# Designing a minibinder for a phytocyanin domain-containing protein

The target is a phytocyanin domain-containing protein from the Heliantheae alliance.

Target sequence: MAPFNLKMVVSIAMVASMVFGSSAIQHTVGDASGWVIPDNPNLYADWTSNKIFTVGDSLVFNFPNGTHDVTKVSKDDYVHCHVSNRGSTVRSSPAIFNLNRPGSHFYICSVEGHCAFHQKLAIHVVGG

Starting minibinder sequence: LRELIEEFLALYKRIKATGNPEDVRRFKKLFRRFKKMHEKGEVSPQVWEAIVEHHRVVEALEQ

Backbone model:
């Protein structure tokens, strides 16, 4: 039983490491679809629907450089596709945003028309 | 569909910047194409709403 006990300890450590690693998850926005003007306007809402976002996680937005950006915005700016403060815009990919506060967070592409065509993301972050 | 939306938005941006009449004609042609696609169910209501709003802005600029 010594090989079984060592194998179980290694397996538990790998699972525990995955569990402890999952307490700080990097969420790849849209998975393989990446950050695009979606053909399906519900792409990003559907993407969030089976996920839990926790303080300490991060979002990763992948897109070809020069094609999009990521701007963190207020709820009002998200709804109306406005950018009140361009200081939060990240134009290089991968764009990485740390989730440091609980509550609702909103992100858009500020390229002309992209947000109006549903290149936007709303998430809810729970406390860590 | 995305490629057509990207062309539509490129025309929109140029029209707002320069008012080029050729770009307006191309924009309106593409709008008519989207309208046919919408009537066939190939464009979702949400995407169609965004297309209509951009078209309304261009019409207002022509006044």

All structures here are computed, so every effect on binding is a prediction rather than a measurement.

## Design 1: p.Leu9Tyr

Leu9, in the binder's first helix, rests against target Gly113 and Phe117. What happens when it becomes tyrosine?

Prediction: Binding is reduced, and the starting sequence remains the parent, the best design so far and the base for the next mutation. The variant cannot be placed reliably on the target. An aromatic ring may be too bulky for the space leucine fills.

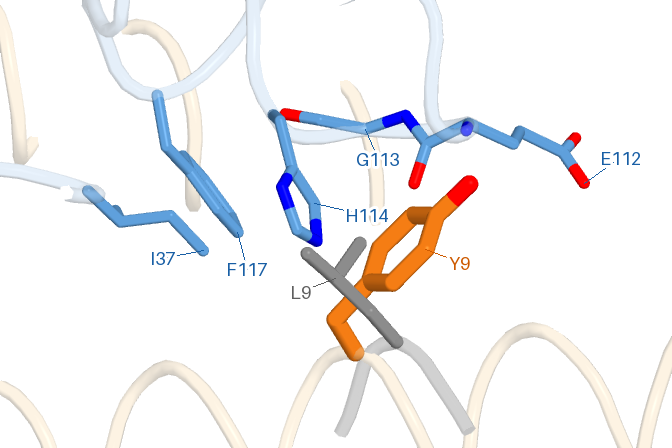
The p.Leu9Tyr site, with the old side chain in gray, the new one in orange, and target residues including Gly113 and Phe117 in blue. Here and below, any dashes link polar atoms that lie close in one sampled model; the discussion ignores those that don't recur across predictions.

## Design 2: p.Leu1Asp

Binder Leu1, in the loop that begins the chain, only grazes target Asp39. Does an aspartate here make a difference?

Prediction: The mutation reduces predicted binding and is dropped. No dependable binding arrangement emerges. One plausible cause is repulsion, since the new negative charge would lie near that of target Asp39.

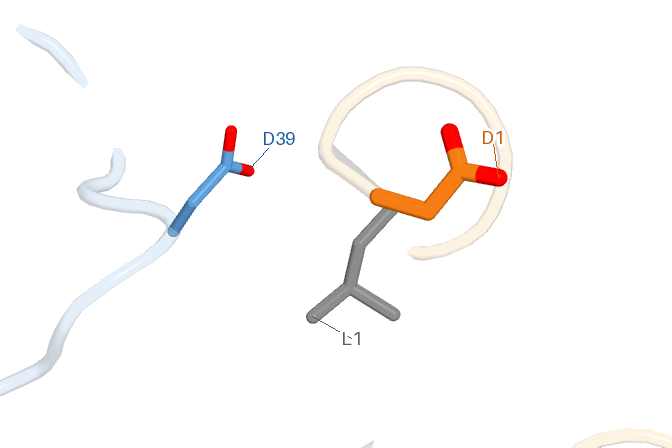
The p.Leu1Asp variant overlaid on the parent's pose, beside target Asp39.

## Design 3: p.Leu9His

Histidine offers a small, polar ring. How does it fare in place of binder Leu9, against target Gly113 and Phe117?

Prediction: Binding is reduced, so leucine stays. The modeled complex is too uncertain to show what histidine touches. A flat, polar side chain probably matches this nonpolar patch less well than leucine does.

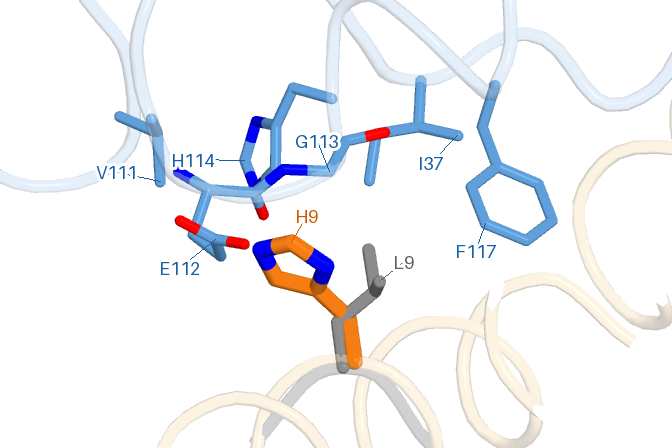
The p.Leu9His variant superimposed on the parent's pose, near target Gly113, His114 and Phe117.

## Design 4: p.Phe8Trp

Phe8, also in the binder's first helix, contacts target Phe117. What follows from enlarging it to tryptophan?

Prediction: Tryptophan reduces predicted binding, and the parent keeps Phe8. The variant has no well-defined position on the target. The larger ring system might crowd target Phe117 or disturb the binder's own helices.

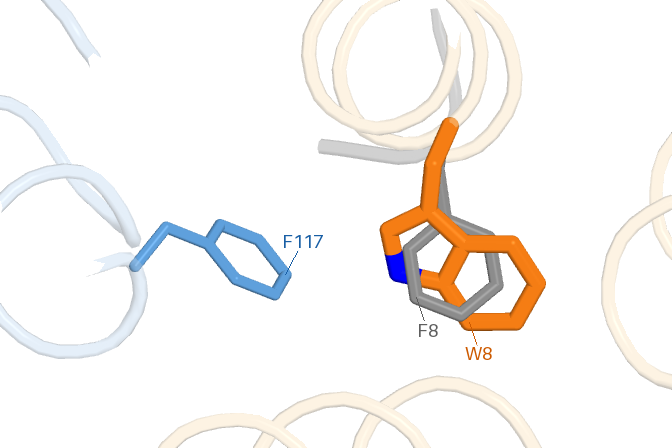
A close view of p.Phe8Trp with target Phe117.

## Design 5: p.Ala50Thr

In the binder's third helix, Ala50 touches target Phe117. What is the effect of threonine, which adds a hydroxyl and a methyl group?

Prediction: Binding is improved, and this design becomes the parent. Thr50 still meets target Phe117, and it also lies against target Ala116 and hydrogen-bonds to its backbone. Elsewhere, binder Gln46 loses its packing with target His118, as does binder His54 with target Phe117. A compact side chain that supplies both polar and nonpolar contact appears to outweigh those losses.

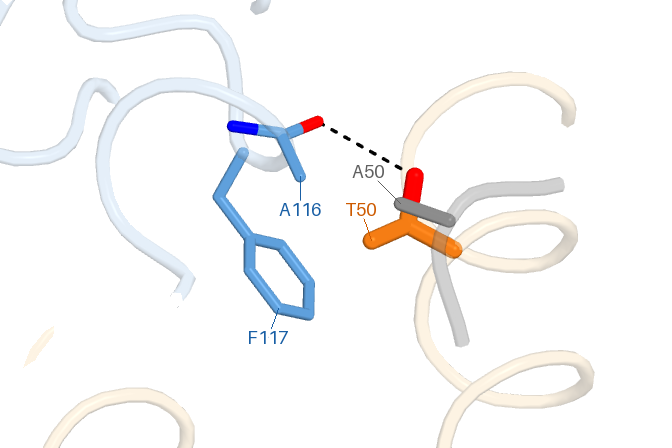
The p.Ala50Thr site beside target Ala116 and Phe117.

## Design 6: p.Arg2Lys

In the new parent, Arg2 of the first helix lies along target Val36 and Ile37, hydrogen-bonds to the Ile37 backbone and forms a salt bridge with target Asp39. Its own backbone also bonds to Asp39. How does lysine, with the same charge, compare?

Prediction: Binding is sharply reduced, and Arg2 is retained. With no trustworthy pose, the contacts of lysine are unknown. Positive charge alone seems insufficient, perhaps because lysine lacks the reach and hydrogen-bonding geometry of arginine's flat guanidinium group.

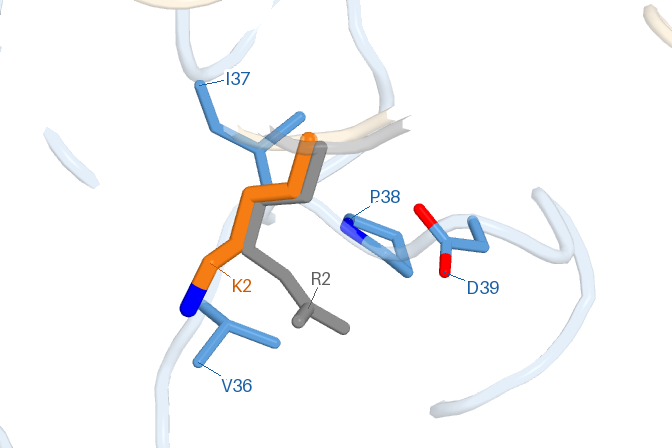
The p.Arg2Lys site with target Val36, Ile37, Pro38 and Asp39.

## Design 7: p.Ser44Gly

Ser44 sits in a binder loop and leans on target Pro41. What does removing its side chain do?

Prediction: Glycine reduces predicted binding and is not carried forward. Gly44 makes no lasting contact with the target. The likely cost is the lost packing against target Pro41, and a more flexible loop may add to it.

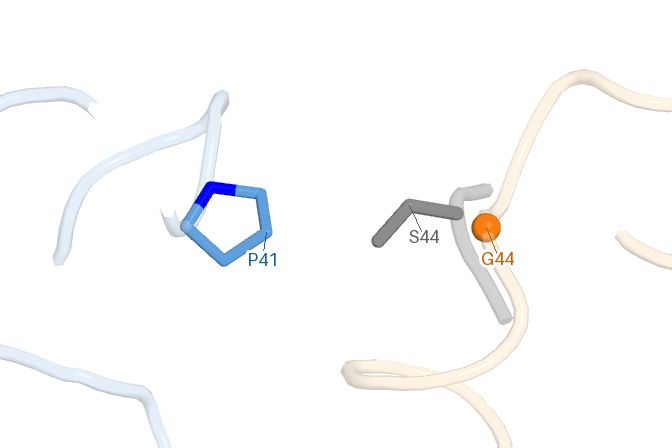
A close view of p.Ser44Gly with target Pro41.

## Design 8: p.Arg2Ser

Binder Arg2 spans target Val36, Ile37 and Asp39. What if a short, neutral serine takes its place?

Prediction: Binding is reduced, leaving the parent as it is. Ser2 keeps the hydrogen bonds to the target's Ile37 backbone and to Asp39, but the packing and the salt bridge disappear. Binder Thr50 also loses its bond to the target's Ala116 backbone. The surviving hydrogen bonds apparently cannot hold the interface as well.

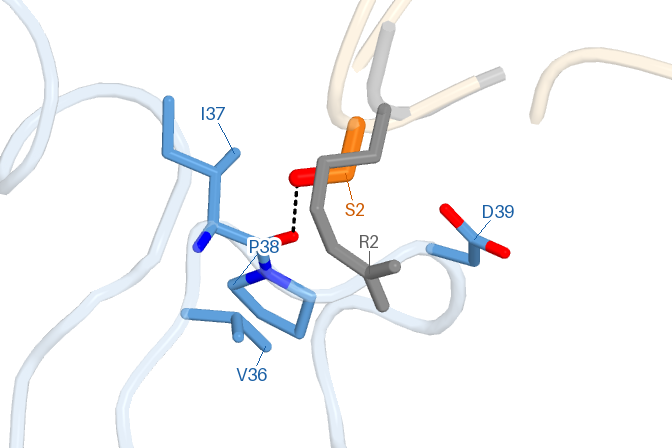
The p.Arg2Ser site alongside target Val36 through Asp39.

## Design 9: p.Thr50Lys

Binder Thr50 nestles against target Ala116 and Phe117 and bonds to the Ala116 backbone. How does a long, charged lysine behave here?

Prediction: There is a large reduction in predicted binding, and Thr50 stays. The variant finds no convincing placement. Lysine probably cannot reproduce threonine's close hydrogen bond, and it would bring a charge up to nonpolar side chains.

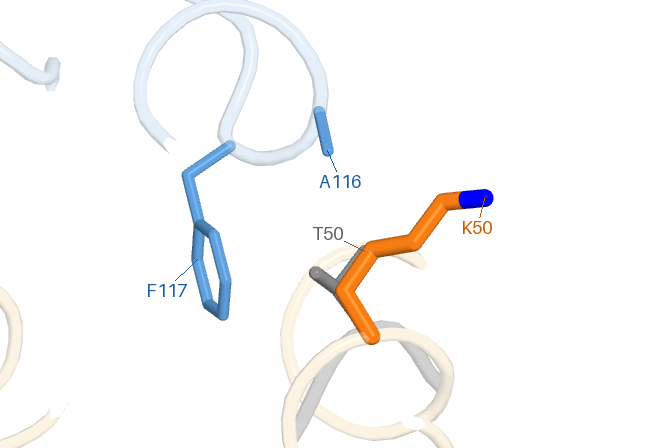
A close view of p.Thr50Lys with target Ala116 and Phe117.

## Design 10: p.Leu9Gly

The side chain of binder Leu9 covers target Gly113 and Phe117. What happens when glycine leaves that space empty?

Prediction: Binding is reduced, and the mutation is set aside. Gly9 only brushes target Glu112 and Gly113, and the binder shifts. Binder Ile5 now reaches target Gly113, while binder Arg2 meets target Thr67 and His114 but gives up its Val36 contact and its hydrogen bonds involving the Ile37 backbone and Asp39. Leucine seems to help set the binder's orientation, and glycine may also destabilize the helix.

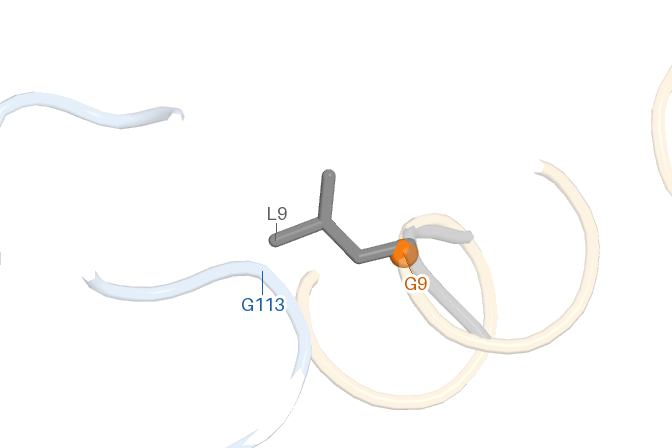
The p.Leu9Gly site near target Gly113, with the parent overlaid on the new pose.

## Design 11: p.Thr50Met

Binder Thr50 combines a hydrogen bond to the target's Ala116 backbone with packing against Ala116 and Phe117. How does flexible, nonpolar methionine compare?

Prediction: With methionine, predicted binding is reduced, so the parent stands. The resulting pose is unreliable. Methionine has no hydroxyl for the backbone bond and may be too long for this spot.

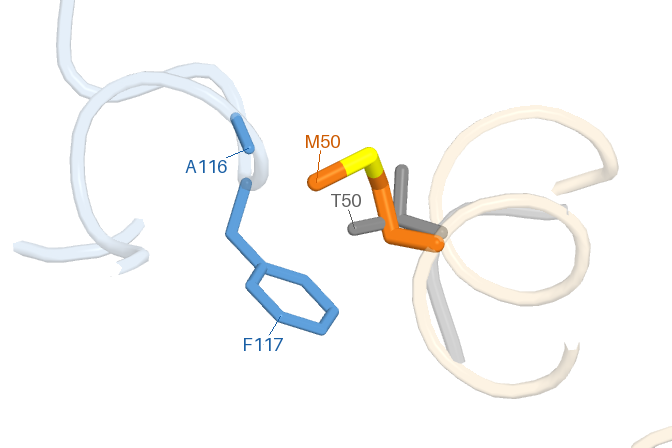
The p.Thr50Met variant laid over the parent's pose, with target Ala116 and Phe117.

## Design 12: p.Arg2Met

Binder Arg2 runs along target Val36 and Ile37 and pairs with Asp39. What results from methionine, which is long but uncharged?

Prediction: Binding is reduced, and arginine remains. Met2 touches target Val36, and its backbone still bonds to target Asp39. The salt bridge and the interactions with target Ile37 are gone, suggesting that arginine's polar tip matters along with its length.

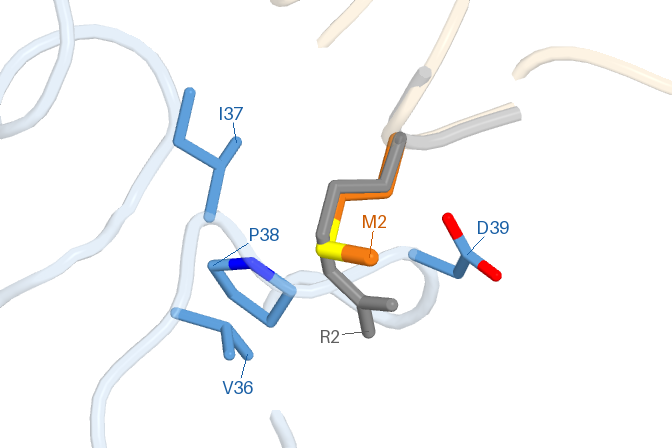
A close view of p.Arg2Met with target Val36, Ile37, Pro38 and Asp39.

## Design 13: p.Leu9Met

Methionine is nonpolar and close to leucine in size. What does it do in place of binder Leu9, facing target Gly113 and Phe117?

Prediction: Binding is greatly reduced, and Leu9 is kept. No reliable complex emerges, so contacts cannot explain the size of the drop. Nonpolar character alone does not appear to satisfy this position.

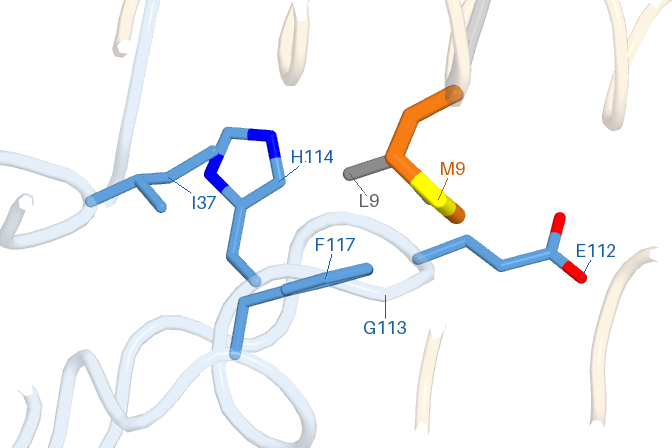
The p.Leu9Met variant overlaid on the parent's pose, near target Ile37, Gly113 and Phe117.

## Design 14: p.Thr50Ser

Binder Thr50 bonds to the target's Ala116 backbone and touches Ala116 and Phe117. What if serine keeps the hydroxyl but omits the methyl group?

Prediction: Serine reduces predicted binding and is not adopted. The binder's placement becomes uncertain. Threonine's methyl group may supply packing and help hold the hydroxyl in position for its hydrogen bond.

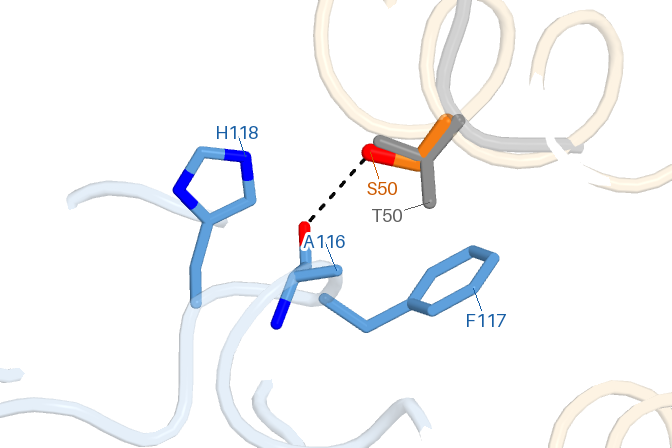
The p.Thr50Ser site with target Ala116, Phe117 and His118.

## Design 15: p.Leu9Ile

Isoleucine has the same atoms as leucine but branches nearer the backbone. Does that matter where binder Leu9 meets target Gly113 and Phe117?

Prediction: Binding is strongly reduced, and the parent again keeps leucine. There is no credible pose to inspect. Together with the other replacements here, the result points to a need for leucine's particular shape, though it is unclear why isoleucine should cost more than glycine.

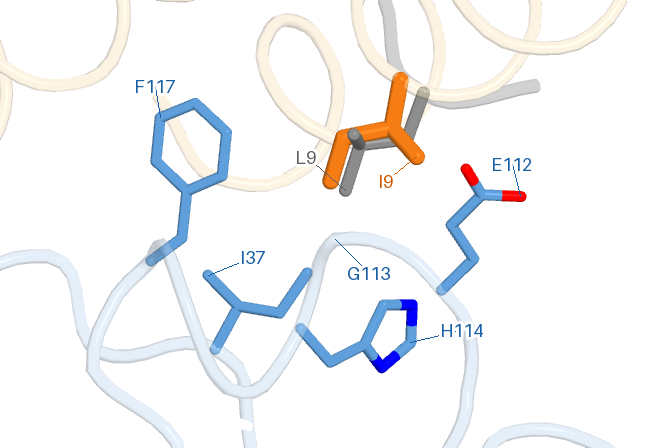
A close view of p.Leu9Ile with target Ile37, Gly113 and Phe117.

## Design 16: p.His54Tyr

In the parent's third helix, His54 makes only glancing contact with target Gly113 and Phe117. What changes with the longer tyrosine?

Prediction: The mutation improves predicted binding and joins Thr50 in a new parent. Tyr54 settles against target Phe117 and hydrogen-bonds to target Glu112, while binder Lys16 loses its salt bridge to that glutamate. Tyrosine's reach likely lets it serve an aromatic and an acidic neighbor at once, more than offsetting the loss.

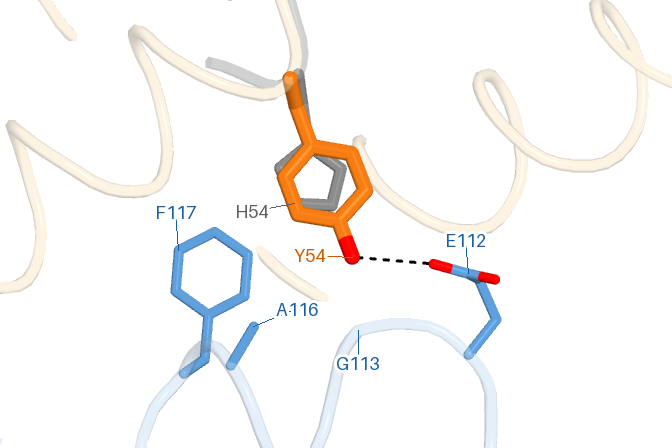
The p.His54Tyr site with target Glu112, Gly113, Ala116 and Phe117.

## Design 17: p.Ser44Ala

Binder Ser44 touches target Pro41 from its loop. What is the effect of alanine, which removes only the hydroxyl?

Prediction: Binding is improved, and the parent now carries Ala44, Thr50 and Tyr54. Ala44 rests on target Pro41 as serine does, so the contacts alone do not explain the gain. A methyl group may suit proline's nonpolar ring better than a polar side chain, whereas glycine offers nothing to pack with.

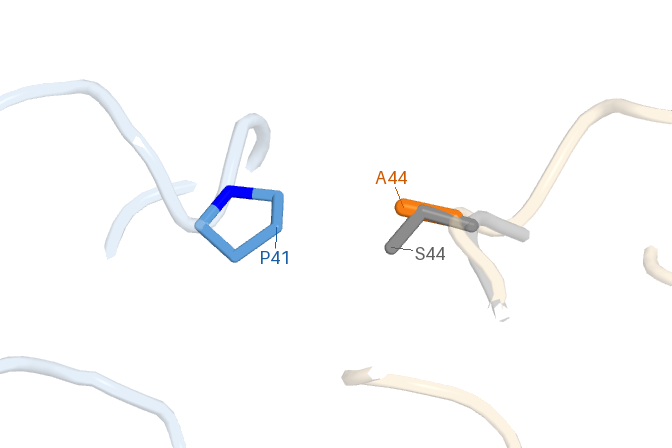
The p.Ser44Ala site beside target Pro41.

## Design 18: p.Leu9Tyr

Binder Leu9 still contacts target Gly113 and Phe117. How does tyrosine fare here now that the parent includes Ala44, Thr50 and Tyr54?

Prediction: Binding is sharply reduced, and the mutation is discarded. Tyr9 lies against target Glu112, Gly113 and Ala116, leaving Phe117 as the binder shifts. Binder Arg2 trades its contact with target Val36 and its backbone bond to Asp39 for packing against target Thr67 and His114. Binder Glu6 reaches target Val111, and binder Tyr12 parts from target Glu112. The ring seems to fit only by pushing the binder into a less favorable position.

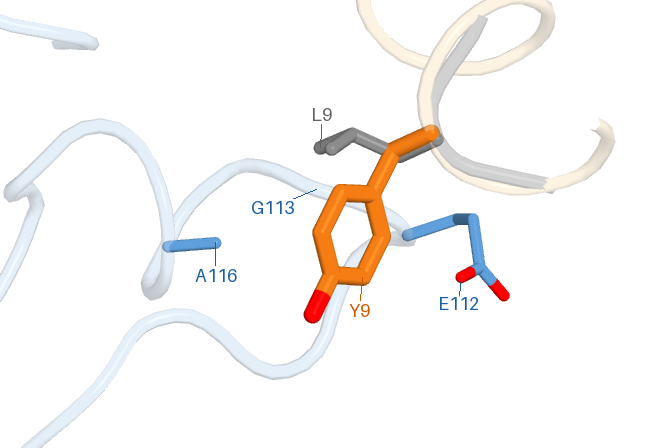
The p.Leu9Tyr site with target Glu112, Gly113 and Ala116, and the parent superimposed on the new pose.

## The design with p.Ser44Ala, p.Ala50Thr and p.His54Tyr

The best design overall combines these three mutations. Its predicted binding is greatly improved over the start, and its interface is modeled with confidence.

Final sequence: LRELIEEFLALYKRIKATGNPEDVRRFKKLFRRFKKMHEKGEVAPQVWETIVEYHRVVEALEQ

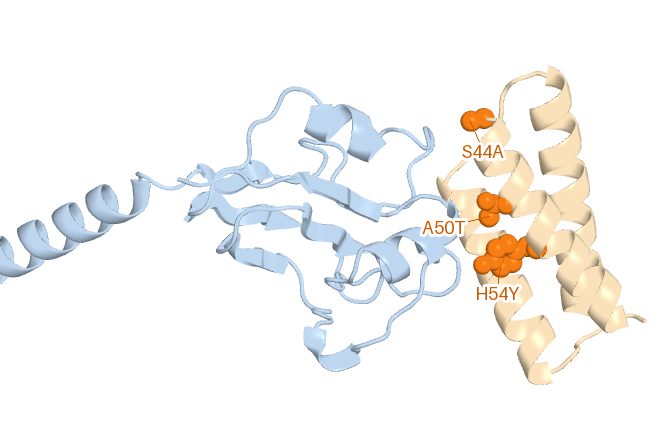
The whole final complex, with the target in pale blue, the binder in pale orange, and side chains that differ from the start as orange spheres.

## What this target wants from a binder

The predictions favor a largely nonpolar cradle around target Phe117, formed by binder Ile5, Leu9, Val47, Thr50, Ile51 and Tyr54. They also favor side chains that add a hydrogen bond to this packing: threonine at binder position 50 reaches the target's Ala116 backbone, and tyrosine at position 54 reaches target Glu112, which binder Tyr12 also touches.

Along the target loop from Val36 to Pro41, the preferred binder residues are arginine at position 2 and a small, nonpolar alanine at position 44. In the final model, Arg2 lies against target Val36 and Ile37 and bonds through its backbone to Asp39, which binder Leu1 also contacts. Binder Ala44 and Val47 share target Pro41.

On the binder, the predictions argue against aspartate at position 1, tryptophan at position 8 and glycine at position 44. They also disfavor every tested replacement for Arg2, Leu9 and Thr50, including the respective close relatives lysine, isoleucine and serine. At those positions, exact side-chain shape appears to matter as well as charge or polarity.